The target is the 50S ribosomal protein L29 from Thermogemmatispora: MYESEIARLRKRLEDEYEAARRGLTGLAAGAAQHRFITARIRNMERCHKRLAQLVGEERATAIALEVWRAR

The starting design is a 76-residue minibinder: VTAEEISKFNPDEIVAEAKSLKERKKKIPPSPNLDTWLYFVGHMIDHGSYKKPDDRRLVKALLFAILQQIEDAEAQ

Here is the predicted structure of the unmutated complex.
């Protein structure tokens, strides 16, 4: 049951992190860049929160670390 | 410092740890991941997204990622 939701959340976390990382280096500094990165971080927060509800805080952090270190 | 210890950080501890890791980063080889993660932590602190307990999960996870990478670099 949770495995496919965990996979979807991991994928979404991965996509949002990559978008934020690319926005940091690819967008001109200013209000638009700031708003874009804020939105990506909020989405990552939602994904991480849901992961923690499903697998616990330590496993959710481990999953996030895997995503972030792959980049 | 461990993931469990970081998981219990209050807002003042989050800010203090971010500052400490920023200083420790200066003493290790440059890392694009580390720079990115510290930027995100600083961004989250500036927005106050750590003040409620439910809003601290991501910033704590990033602090742990930063700490692990700095400790790995210092051990090499």
């Amino acid at each position: 049951m949770y495995e496919s939701e965990i996979a979807r959340l991991r994928k979404r976390l991965e996509d949002e992190y990559e978008a934020a990382r690319r926005g940091l280096t690819g967008l001109a500094a200013g209000a638009a860049q700031h708003r874009f990165i804020t939105a990506r971080i909020r989405n990552m927060e939602r994904c991480h929160k849901r992961l923690a509800q499903l697998v616990g805080e330590e496993r959710a952090t481990a999953i996030a670390l895997e995503v972030w270190r792959a980049r | 410092v461990t993931a469990e210890e970081i998981s219990k950080f209050n807002p003042d501890e989050i800010v203090a740890e971010a500052k400490s890791l920023k200083e420790r980063k200066k003493k290790i080889p440059p890392s694009p991941n580390l720079d990115t993660w510290l930027y995100f932590v600083g961004h989250m602190i500036d927005h106050g997204s750590y003040k409620k307990p439910d809003d601290r999960r991501l910033v704590k996870a990033l602090l742990f990622a930063i700490l692990q990478q700095i400790e790995d670099a210092e051990a090499q």

The site is a helical surface of the target, with a largely hydrophobic stretch formed by Tyr17, Ile37, Ile41, Met44, Leu65 and Trp68, and polar groups supplied by His34, Thr38, Glu45, Lys49, Glu57 and Arg69. The binder's third helix lies against target Tyr17, Ile41 and His34, while its fourth covers target Glu45, Leu65 and Trp68. All structures and binding effects here are computed, not measured. Each mutant is made from the best design so far and compared with it.

In the L58Y mutant, the predicted interaction with the target is about the same. Binder Leu58, on the fourth helix, rests against target Met44, Glu45 and Trp68. Tyrosine keeps these neighbours, reaches target Leu13 and His48, and hydrogen-bonds to Trp68, while binder Ser49 gains a hydrogen bond to target Glu45. The extra contacts bring no clear advantage, so leucine stays.

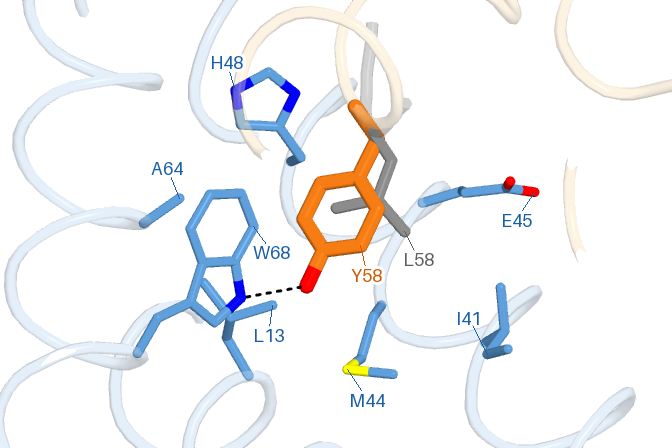
L58Y, with the old side chain in gray, the new one in orange, and target residues including Met44, Glu45, His48 and Trp68 in blue. Only one of the repeated predictions is pictured each time, with dashes for its possible hydrogen bonds; the text goes by what most predictions agree on, which may be fewer bonds.

Predicted binding drops with L62Y. Binder Leu62, a turn further along, lies against target Trp68, and with tyrosine there the complex cannot be modelled reliably. A longer ring with a polar tip may fit poorly beside the target's indole.

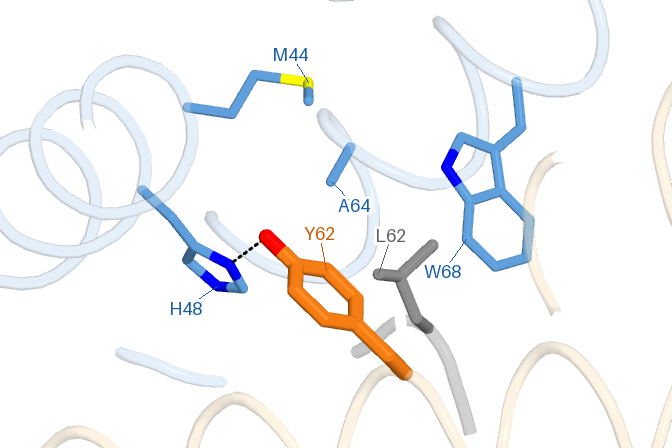
L62Y near target Met44, His48, Ala64 and Trp68.

Q69M greatly weakens predicted affinity. Binder Gln69, on the fourth helix, only grazes target Arg69, and the methionine mutant has no dependable bound arrangement. So slight a starting contact does not explain so large a loss.

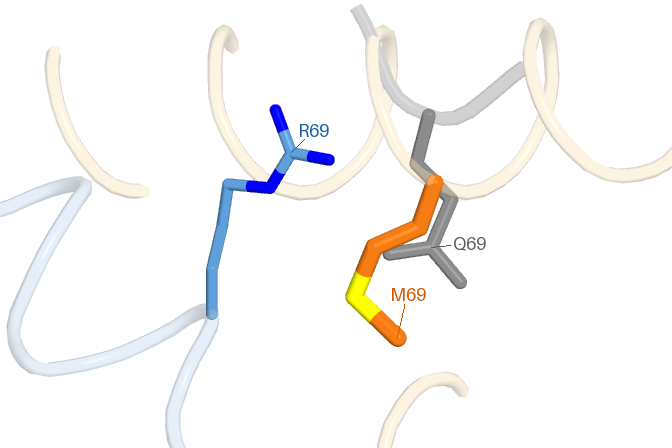
Q69M beside target Arg69.

In the W37F mutant, the modelled interaction is weakened. Binder Trp37, on the third helix, hydrogen-bonds to target Tyr17 and touches that ring as well as target Trp68 and Arg69. Phenylalanine is smaller and lacks the indole NH, but the mutant's placement is too uncertain to show which difference matters.

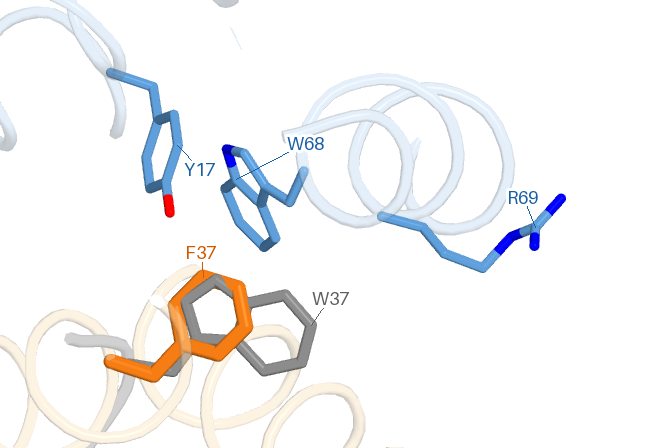
W37F among target Tyr17, Trp68 and Arg69.

Given F40V, computed binding drops steeply. Binder Phe40, on the third helix, sits among target Tyr17, Ala20 and Ile41, and with valine no convincing complex emerges. Valine is probably too short to span this hydrophobic patch, and its branching next to the backbone suits a helix poorly.

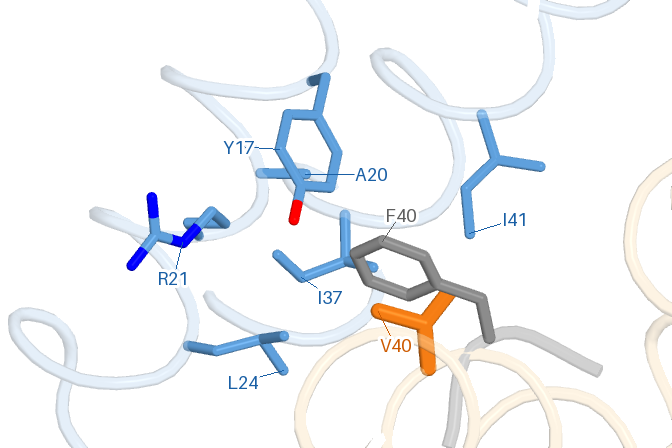
F40V facing target Tyr17, Ala20 and Ile41.

F40L, at the same position, improves predicted affinity. Leucine gives up target Ala20 but still meets Tyr17 and Ile41, and binder Asn33 gains hydrogen bonds to target Tyr17 and to the backbone of target Trp68 and Arg71. The position seems to need more reach than valine offers, but no ring, and shedding bulk may let the helix settle differently. F40L is carried forward.

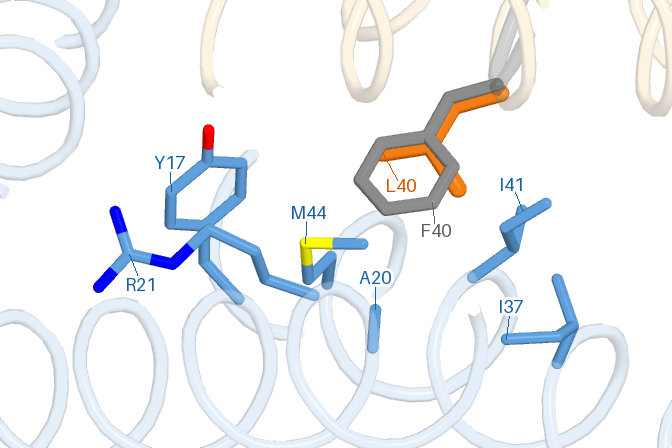
F40L with target Tyr17, Ala20, Ile41 and Met44 around it.

With Q68F, the predicted interaction is much weaker. Binder Gln68, on the fourth helix, hydrogen-bonds to target Arg69, whereas phenylalanine hardly reaches it. An amide oxygen is a good partner for a guanidinium group, and the ring apparently forfeits that pairing without finding useful packing in return.

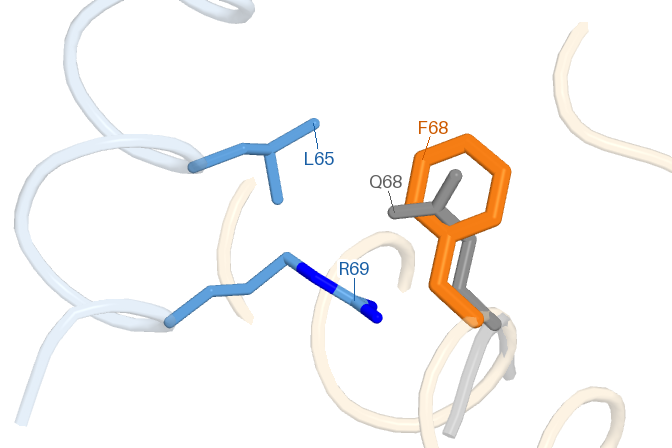
Q68F next to target Leu65 and Arg69.

Modelled binding falls with H47S. Binder His47, on the third helix, both leans on target His34 and hydrogen-bonds to it, while serine makes no lasting contact with the target. A hydroxyl can form hydrogen bonds too, but on so short a side chain it presumably cannot bridge the gap.

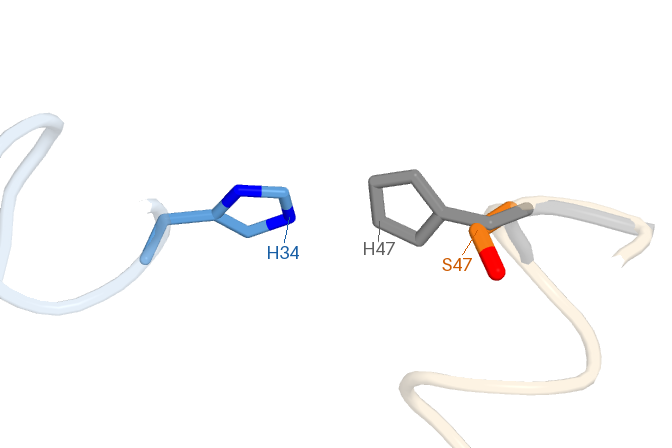
H47S opposite target His34.

W37L improves computed affinity for the target. Leucine keeps the packing against target Tyr17 and Trp68, but loses the tryptophan's hydrogen bond to Tyr17 and its contact with target Arg69. Binder Gln69 now hydrogen-bonds to the backbone of target Trp68, while binder Asn33 lets go of the backbone of target Arg71. Since phenylalanine fared worse, a branched aliphatic shape may fit these rings better, although that mutant was made before F40L. The best design so far now carries F40L+W37L.

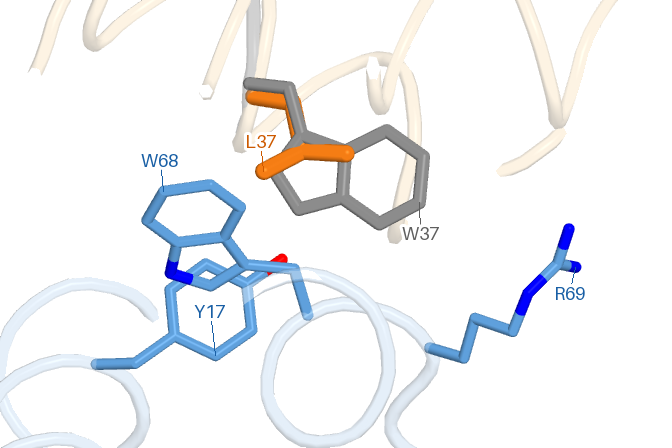
W37L alongside target Tyr17, Trp68 and Arg69.

When L58Y is made in this background, the predicted interaction is greatly weakened. Tyrosine retains leucine's contacts with target Met44, Glu45 and Trp68 and touches His48, but shows neither its earlier hydrogen bond nor its reach to target Leu13. Binder Arg57 also loses its packing against target His48 and Lys49. The intervening replacements may have left less room for the ring, so a change tolerated in one design can be costly in a close relative.

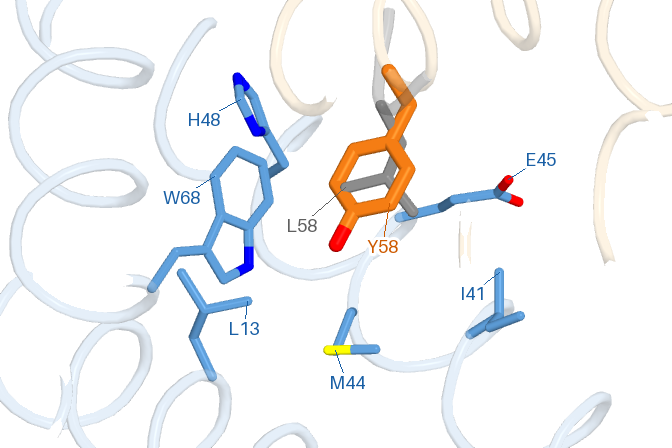
L58Y in the F40L+W37L design, near target Met44, Glu45, His48 and Trp68.

Given L62V, expected binding drops. Valine touches target Trp68 just as binder Leu62 does, and the backbone of binder Asn33 even gains a hydrogen bond to target Tyr17, so the contacts offer no clear cause. With tyrosine also unfavorable, leucine's size and shape may simply match the indole best.

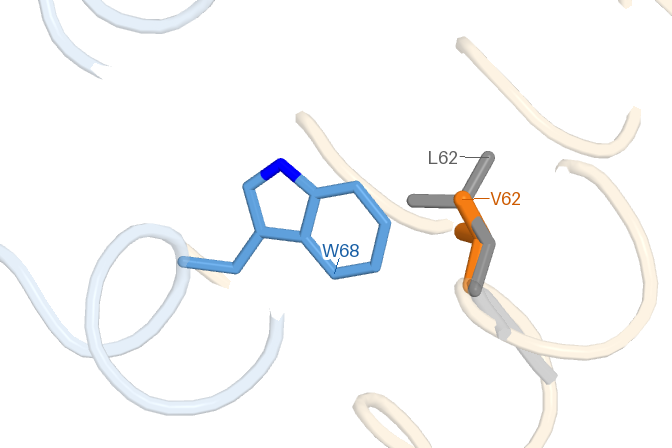
L62V against target Trp68.

H43Y weakens predicted affinity. Binder His43, on the third helix, nestles among target His34, Ile37, Thr38 and Ile41 and hydrogen-bonds to Thr38. Tyrosine keeps that bond and adds hydrogen bonding to target His34, including its backbone, but no longer packs against Thr38. The compact imidazole may fit more snugly, and added hydrogen bonds need not repay the cost of stripping water from polar groups.

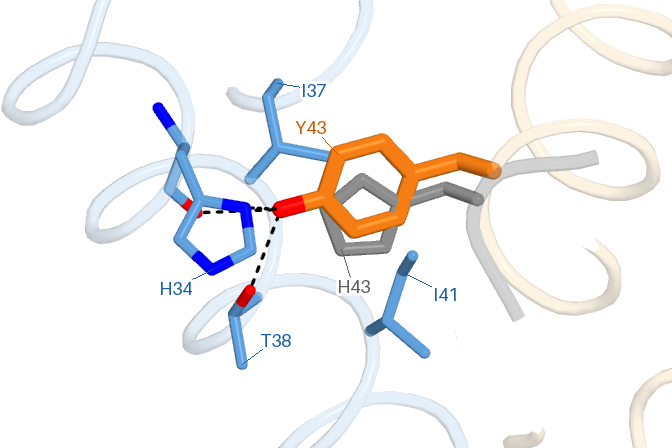
H43Y among target His34, Ile37, Thr38 and Ile41.

In the D72E mutant, the computed interaction is preserved. Binder Asp72, on the fourth helix, forms a salt bridge with target Arg69, and glutamate does the same. The flexible arginine can probably accommodate the extra methylene. Aspartate is retained.

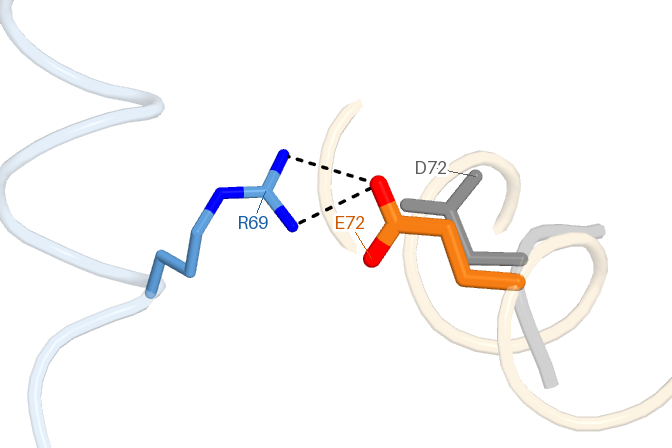
D72E beside target Arg69.

Predicted binding stays roughly level with M44K. Binder Met44, on the third helix, touches target Ile41, and lysine keeps that contact while adding a salt bridge to target Glu45. Binder Asn33 engages target Tyr17 more fully, and binder Leu40 takes over from Leu58 in touching the target's Met44. The cost of partly burying a charge may cancel the new ion pair, and the replacement is not kept.

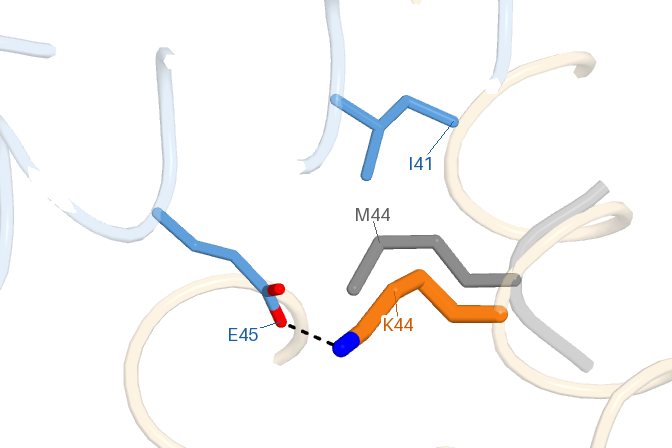
M44K near target Ile41 and Glu45.

L58D sharply weakens modelled affinity. Where binder Leu58 sits against target Met44, Glu45 and Trp68, aspartate yields no trustworthy model of the complex. It would remove hydrophobic surface and put a negative charge beside the target's glutamate, and both probably contribute.

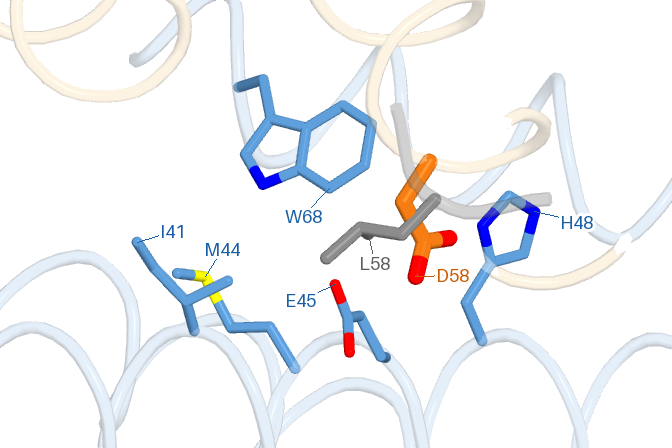
L58D facing target Met44, Glu45, His48 and Trp68.

In the T36I mutant, the predicted interaction is essentially unchanged. Binder Thr36, on the third helix, contacts target Tyr17 and Arg21, and isoleucine extends this to target Leu24. Extra hydrophobic surface seems to count for little here, so threonine stays.

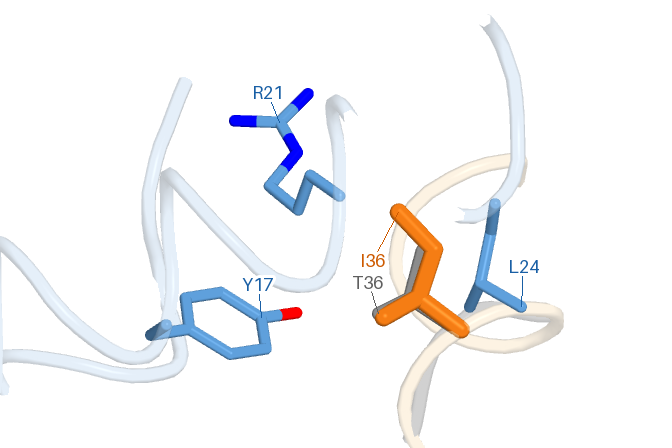
T36I with target Tyr17, Arg21 and Leu24.

Given A65M, computed binding falls a long way. Binder Ala65, on the fourth helix, lies against target Leu65 and Trp68, as does methionine. But target Trp68 loses both its packing with binder Leu37 and its backbone hydrogen bond with binder Gln69. New contacts from binder Asn33, Met44 and Asp54 to target Arg71, Glu45 and Lys49, respectively, do not compensate. The longer side chain plausibly acts as a wedge where a methyl group allows close approach.

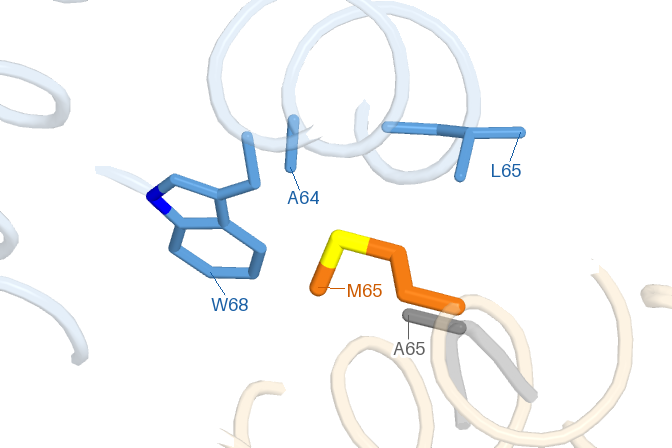
A65M against target Ala64, Leu65 and Trp68.

D72Q leaves predicted affinity about as it is. The salt bridge from binder Asp72 to target Arg69 disappears, and glutamine only brushes the arginine. Taken with D72E, this suggests that the ion pair contributes little. The best design so far is unchanged.

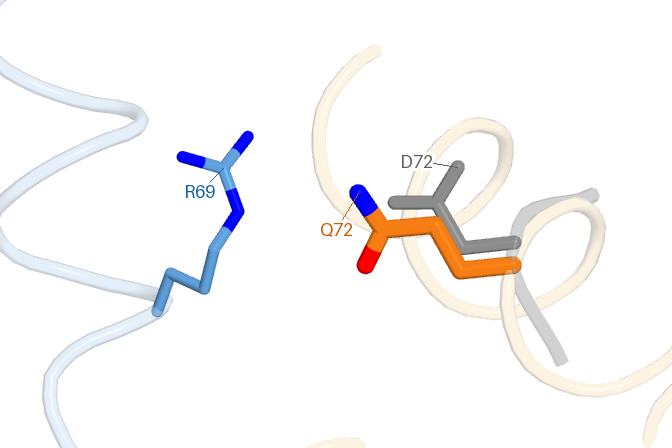
D72Q next to target Arg69.

In the D55G mutant, the modelled interaction is strengthened. Binder Asp55, on the fourth helix, holds its negative charge close to target Glu45, whereas glycine scarcely meets that residue. Binder Met44 now packs against target Glu45, and binder Asp54 against target Lys49. Relief of charge repulsion is the likely reason, though glycine's small size or backbone freedom could also help. D55G is kept.

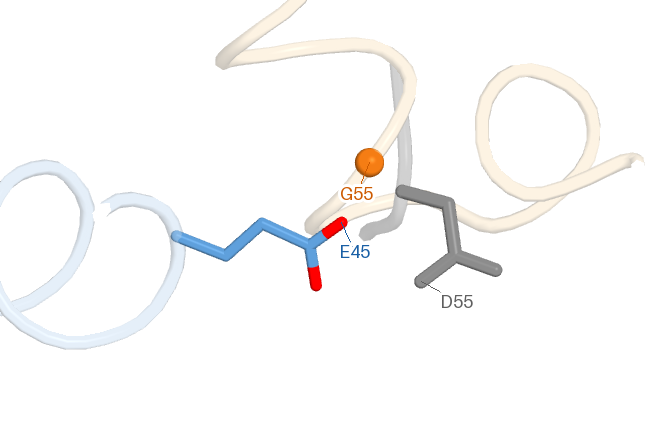
D55G near target Glu45.

The best design overall carries W37L+F40L+D55G and is predicted to bind far better than the start: VTAEEISKFNPDEIVAEAKSLKERKKKIPPSPNLDTLLYLVGHMIDHGSYKKPDGRRLVKALLFAILQQIEDAEAQ

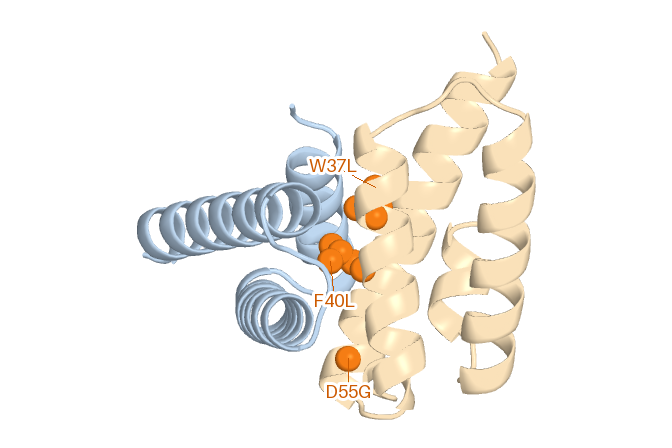
The whole final complex, with the target in pale blue, the binder in pale orange, and the W37L, F40L and D55G positions as orange spheres.

For this target, the predictions favor a hydrophobic core of moderately sized side chains. That means leucine at binder positions 37 and 40, against target Tyr17, Ile41 and Trp68; leucine at 58 and 62, also against Trp68; and a small alanine at 65. Around this core they favor binder His43 by target Thr38, Gln68 by target Arg69, and Gln69 by the backbone of target Trp68. Histidine is also preferred to serine at binder position 47, although it is not among the final model's contacts. Binder Asn33, Asp54 and Arg57 make polar contacts with target Tyr17, Lys49 and Glu57, respectively, but their worth is untested, while binder positions 36, 44 and 72 tolerate the replacements tried.

The predictions argue against acidic side chains at binder positions 55 and 58, near target Glu45, and against shortening 40 or 62 to valine. They also disfavor tyrosine at 43, at 62 and, once Leu37 and Leu40 are present, at 58, along with phenylalanine at 37 or 68 and methionine at 65 or 69. On this surface they appear to reward a close fit without charge repulsion more than added contacts.